# Shaping a helical minibinder against a DUF6593 protein

The target, a DUF6593 domain-containing protein from Agaricales: MASVVLLQFGSDPFSFRFEDLQGRPAFTLGIVVNRILASQYPTLVMKLTREAPWSQQYASIMGPSNSFFYFGPRTSPGYIVYGNNPLNLPMSHLMRQERDKSSSRYFTSQSGNNYKWRMSNTRMECMDGRTLLASWDLSSPEDDFHARLTIKPSGLHIVTEIVTTLILNRMAQDLSWQ

The starting binder, 77 residues long: SKEILKIFLDLAQILAELILKFPPEKQEELYEEIKPILVKEAKKNGLSQKEIDEIVLKFNFYYYKGVFRNEEERKKQ

The target site spans strands bearing Val32, Val33, Arg35, Tyr41, Thr43, Phe68, Tyr70 and Tyr79, plus loops bearing Pro73, Arg74 and Asn88. The binder meets it with helix 2 and helix 3. Every structure and binding effect described here is computed, not measured.

Swaps always refer to the binder. Each design is compared with the baseline, the best design so far.

## 1. Positions 31, 32 and 53

For p.Tyr31Leu/p.Glu32Ala/p.Asp53Trp, predicted binding deteriorates sharply. No reliable pose emerges. The replaced side chains supplied a hydrogen bond to target Thr43 and salt bridges to target Arg35 and Arg74. Losing these together may be the cause, as may the tryptophan's bulk.

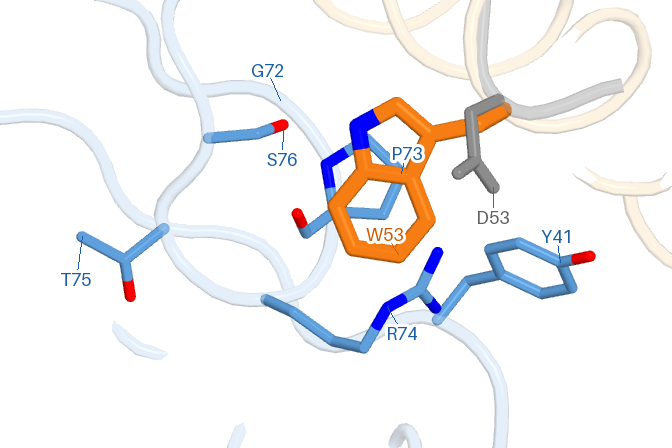
p.Asp53Trp, overlaid on the baseline pose near target Tyr41, Pro73 and Arg74, with the old side chain gray, the new one orange and target residues blue. Throughout, dashed lines are the polar contacts of just the one model drawn; the description keeps to bonds found in a majority of the models.

## 2. Positions 61, 65 and 72

With p.Phe61Leu/p.Lys65Ser/p.Glu72Lys, computed affinity is much worse. Again the model cannot place the binder confidently. In the baseline, binder Phe61 and Lys65 both lie against target Tyr70, and the lysine hydrogen-bonds to the target's Pro86 backbone. Serine is probably too short to substitute, though no swap is isolated.

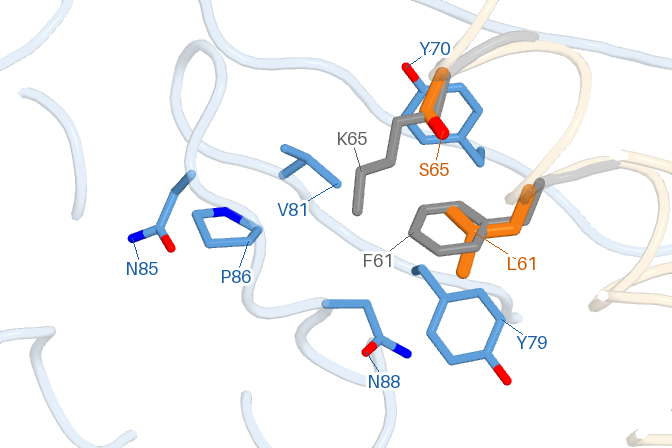
p.Phe61Leu/p.Lys65Ser, overlaid on the baseline pose near target Tyr70, Val81 and Pro86.

## 3. Positions 35, 50 and 54

Introducing p.Lys35Gly/p.Lys50Asp/p.Glu54Trp strengthens predicted binding, and this design becomes the baseline. Position 35 gives up its hydrogen bond to the target's Tyr41 backbone, while positions 50 and 54 make no lasting contact. Binder Tyr31 trades its bond to target Thr43 for packing against Arg35 and Leu37. Removing the lysine may let helix 2 settle differently.

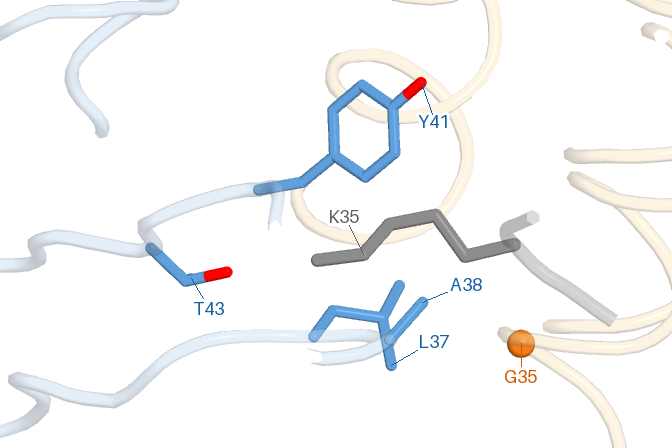
p.Lys35Gly near target Leu37, Ala38 and Tyr41.

## 4. Position 61

p.Phe61Val makes modelled binding stronger and is carried forward. The phenylalanine touched target Tyr70, Tyr79, Val81 and Asn88, whereas valine keeps only Tyr70. However, binder Lys65 gains a backbone hydrogen bond to target Tyr70 and packs against Val81. The smaller side chain plausibly makes room for its neighbor.

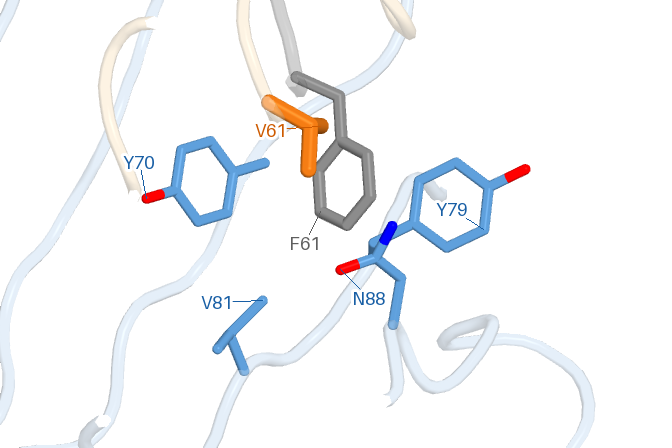
p.Phe61Val beside target Tyr70, Tyr79 and Val81.

## 5. Position 53

The p.Asp53Ala variant, modelled with the target, seems to bind about as well, so the baseline stays. Alanine forfeits the salt bridge to target Arg74 but nestles against Tyr41 and Pro73. Binder Asp50 takes over the arginine, which probably offsets the loss.

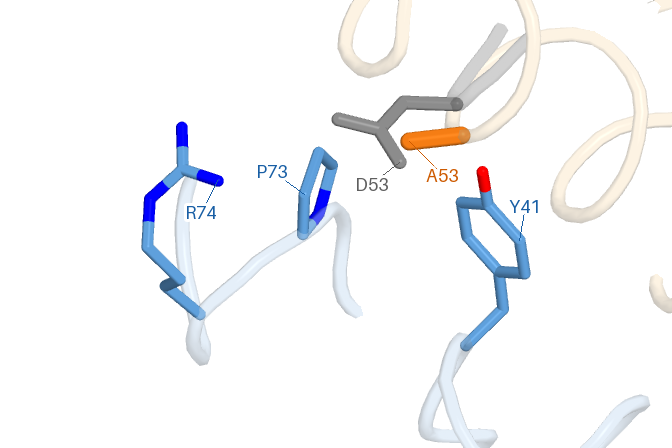
p.Asp53Ala among target Tyr41, Pro73 and Arg74.

## 6. Positions 52, 54 and 68

For p.Ile52Val/p.Trp54Ile/p.Phe68Ile, binding probably deteriorates. Binder Val52 still reaches target Tyr41, but position 54 loses the contact that its tryptophan had by now formed with target Tyr79. Binder Ile68 keeps only the target's own Phe68, leaving Val32, Val45 and Tyr70. Isoleucine seems unable to cover what the rings did.

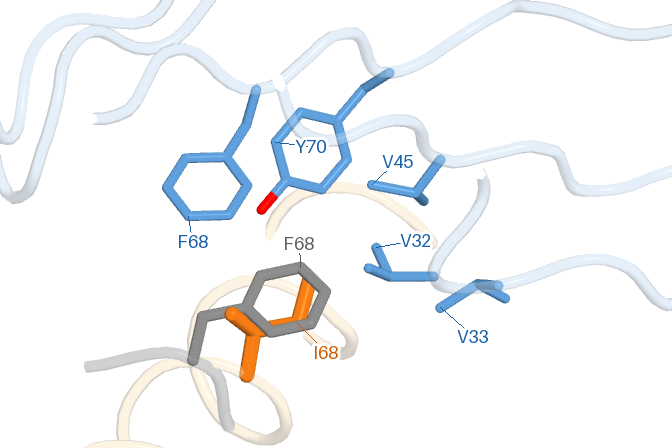
p.Phe68Ile facing target Val32, Val45, Phe68 and Tyr70.

## 7. Position 49

With p.Gln49Glu, predicted affinity is maintained, and the swap is not kept. Glutamine only grazed target Tyr41, while glutamate hydrogen-bonds to both Gln40 and Tyr41. The new bonds may merely repay the cost of drawing a charged group out of water.

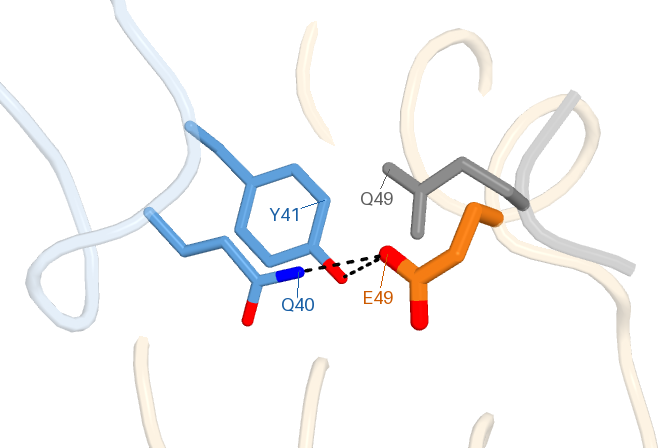
p.Gln49Glu beside target Gln40 and Tyr41.

## 8. Positions 53, 57 and 58

Introducing p.Asp53Ala/p.Leu57Phe/p.Lys58Ile strengthens computed binding, giving a new baseline. Binder Leu57 touched target Gly72 and Tyr79, and phenylalanine adds Tyr70, Phe71 and Gly78. Glycines leave backbone exposed, a good bed for a flat ring. Binder Ala53 changed little alone, and Ile58 only brushes target Tyr79, so Phe57 is the likeliest contributor, though it is not tested separately.

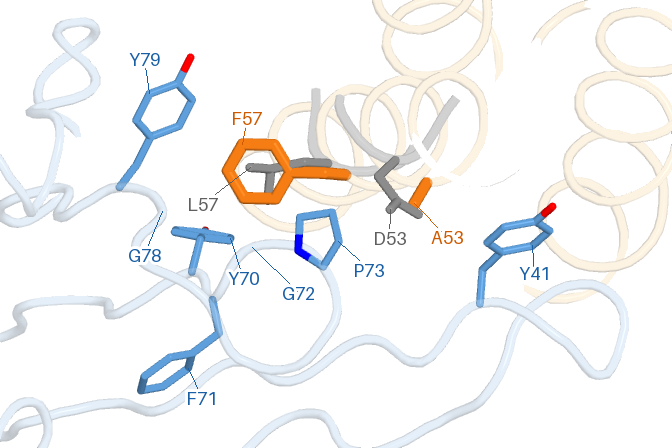
p.Leu57Phe/p.Asp53Ala against target Tyr41, Tyr70, Gly72, Pro73 and Tyr79.

## 9. Positions 56, 57 and 68

p.Val56Lys/p.Phe57Asn/p.Phe68Trp makes predicted binding far weaker. Position 56 abandons target Leu37 and Tyr41 for Ser39. Binder Asn57 replaces broad ring packing with a hydrogen bond to the target's Phe71 backbone. Binder Trp68 hydrogen-bonds to target Tyr70 but loses Val45. Polar bonds appear to be poor compensation for the nonpolar packing lost.

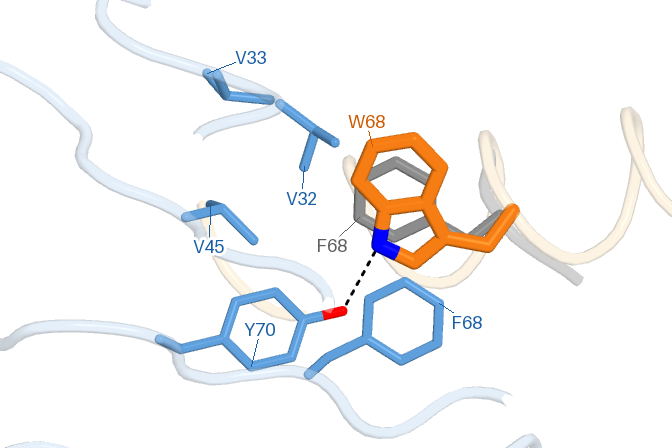
p.Phe68Trp near target Val32, Val33, Phe68 and Tyr70.

## 10. Position 28

In the modelled complex, p.Glu28Phe seems no different as a binder and is set aside. A ring lying against target Arg35 replaces a salt bridge to it. Binder Tyr31 and Tyr64 lose their contacts with that arginine, but Glu32 still pairs with it, which may suffice.

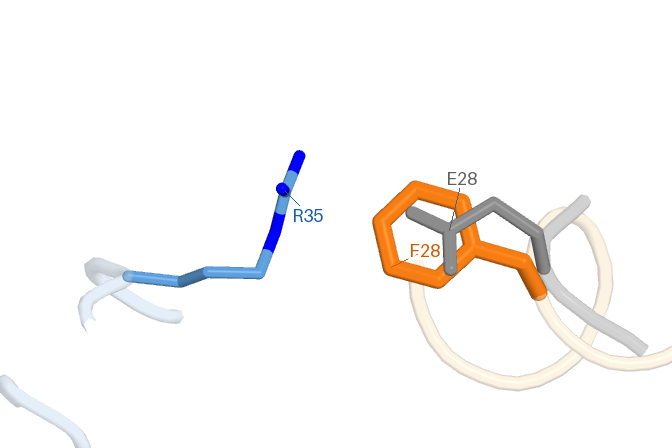
p.Glu28Phe beside target Arg35.

## 11. Position 36

For p.Pro36Lys, binding probably persists unchanged, and the baseline stands. Proline touched target Leu37 and Ala38, and lysine retains Ala38. The Leu37 contact seems to contribute little from this position.

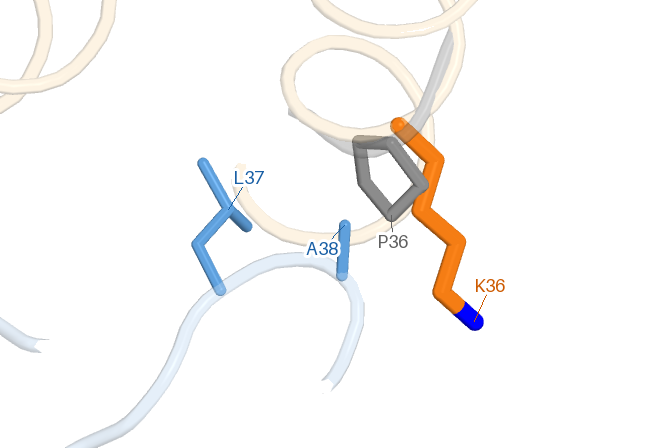
p.Pro36Lys near target Leu37 and Ala38.

## 12. Positions 57, 69 and 75

With p.Phe57Glu/p.Arg69Met/p.Lys75Glu, expected affinity worsens. Binder Met69 preserves the contact with target Asn84, and Glu75 removes a positive charge near target Lys47. Binder Glu57, however, retains only target Tyr79 from the ring's broad footprint. That lost packing likely outweighs any relief of repulsion.

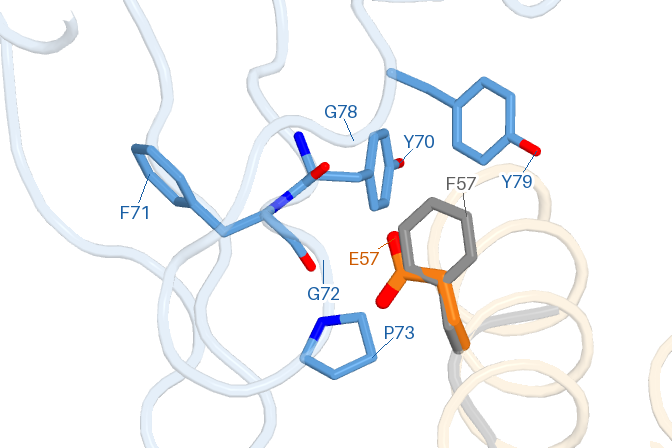
p.Phe57Glu near target Tyr70, Gly72 and Tyr79.

## 13. Positions 32, 53 and 72

Introducing p.Glu32Lys/p.Ala53Ile/p.Glu72Phe greatly weakens predicted binding. Binder Lys32 turns a salt bridge with target Arg35 into a meeting of like charges, and Phe72 loses the hydrogen bond to target Asn66. Binder Ile53 keeps alanine's partners, target Tyr41 and Pro73, but may crowd them. The charge reversal is a natural suspect, without being isolated.

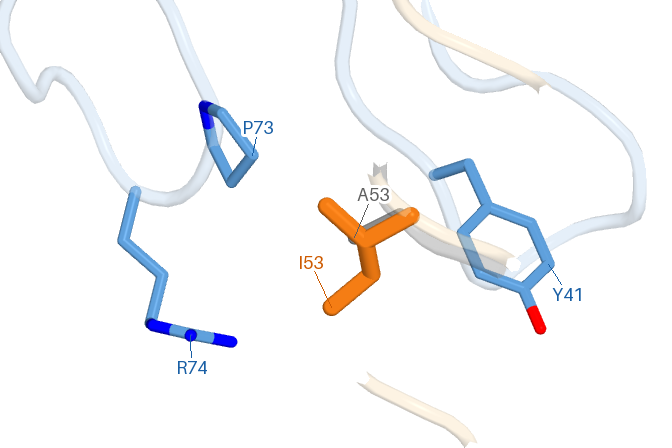
p.Ala53Ile among target Tyr41, Pro73 and Arg74.

## 14. Positions 57, 65 and 68

p.Phe57Tyr/p.Lys65Met/p.Phe68Tyr makes computed binding much weaker. Both new tyrosines lose target Tyr70, and binder Tyr68 also leaves target Val45. Binder Met65 still packs, but the lysine's hydrogen bonds to target Tyr70, Pro86 and Asn88 disappear. Added hydroxyls may fit these patches badly, and methionine cannot replace an amino group.

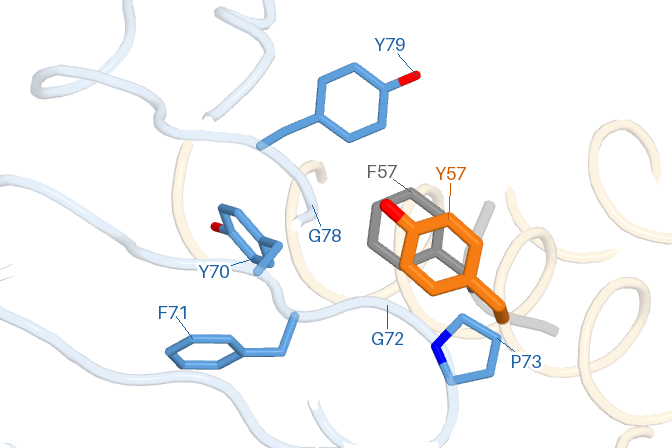
p.Phe57Tyr beside target Phe71, Gly72, Pro73 and Tyr79.

## 15. Positions 27, 49 and 52

The p.Gln27Asn/p.Gln49Glu/p.Ile52Val variant appears, in the model, to bind about equally and is not adopted. Position 27 has no steady target partner. Binder Gln49 already bonds to target Gln40 and Tyr41 in this baseline, so glutamate merely matches it. Binder Val52 keeps target Tyr41, suggesting that design 6 suffered from its other swaps.

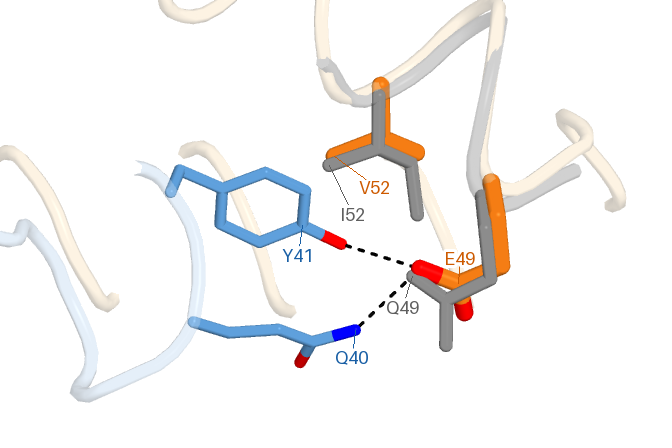
p.Gln49Glu/p.Ile52Val near target Gln40 and Tyr41.

## 16. Positions 11, 26 and 49

For p.Leu11Ile/p.Lys26Gln/p.Gln49Glu, binding probably stays much the same, as does the baseline. Positions 11 and 26 do not engage the target before or after, and binder Glu49 again reproduces glutamine's hydrogen bonds.

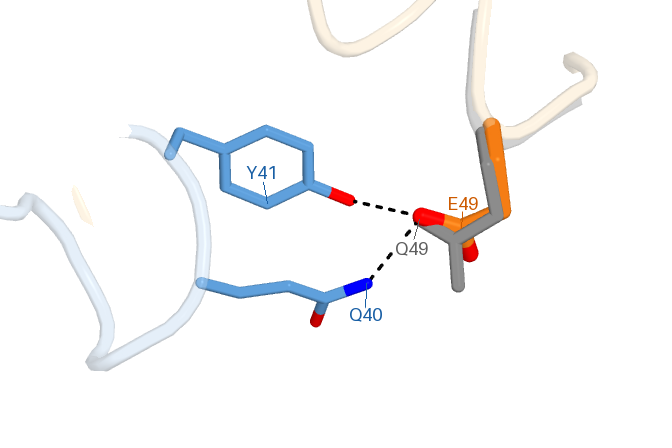
p.Gln49Glu with target Gln40 and Tyr41.

## 17. Positions 31, 64 and 68

With p.Tyr31Phe/p.Tyr64Gln/p.Phe68Pro, predicted affinity falls steeply. No dependable pose remains. Binder Tyr31 had packed against target Arg35 and Leu37, while Tyr64 touched target Val33 and hydrogen-bonded to Arg35. Proline removes the binder's Phe68 ring and may also distort helix 3, since its backbone nitrogen cannot donate a hydrogen bond.

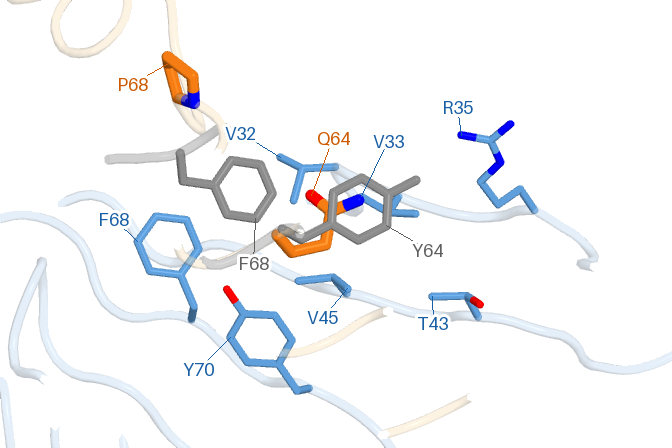
p.Tyr64Gln/p.Phe68Pro, overlaid on the baseline pose near target Val33, Arg35, Val45 and Tyr70.

## What this target wants

Design 8 is the best overall, with a confidently modelled interface and far better predicted binding than the start. It carries p.Lys35Gly/p.Lys50Asp/p.Asp53Ala/p.Glu54Trp/p.Leu57Phe/p.Lys58Ile/p.Phe61Val.

Its sequence: SKEILKIFLDLAQILAELILKFPPEKQEELYEEIGPILVKEAKKNGLSQDEIAWIVFIFNVYYYKGVFRNEEERKKQ

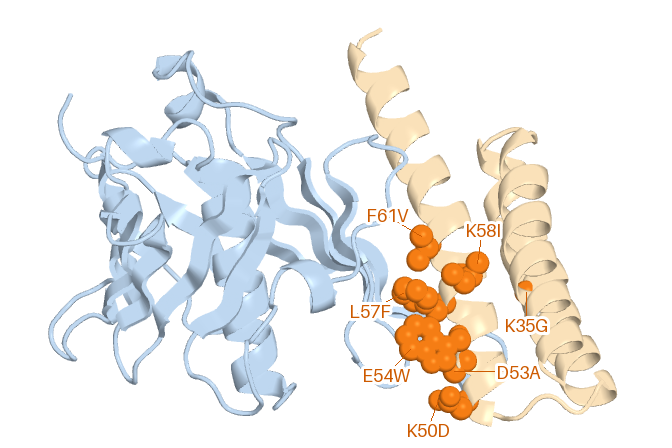
The final complex, with the target pale blue, the binder pale orange and side chains that differ from the start as orange spheres.

The predictions favor an interface carried by helix 3. Binder Phe57 covers the target's Tyr70–Gly72 stretch and Tyr79, and binder Phe68 covers target Val32, Val45, Phe68 and Tyr70. Between them, a compact valine at 61 is preferred to phenylalanine, alongside Lys65 with its long reach and hydrogen bonds. Nonpolar side chains at binder positions 52, 53 and 56 suit target Tyr41.

Around this core, the favored design pairs binder Glu32 with target Arg35 and binder Asp50 with target Arg74, and keeps the binder's Tyr31 and Tyr64 against Arg35. Binder positions 28, 36 and 49 tolerate the alternatives tried.

The models argue against replacing the binder's Phe57 or Phe68, even with other aromatics, and against losing Lys65 or placing a positive charge at 32 or 56. Those warnings all come from combined swaps, so each position's share remains uncertain.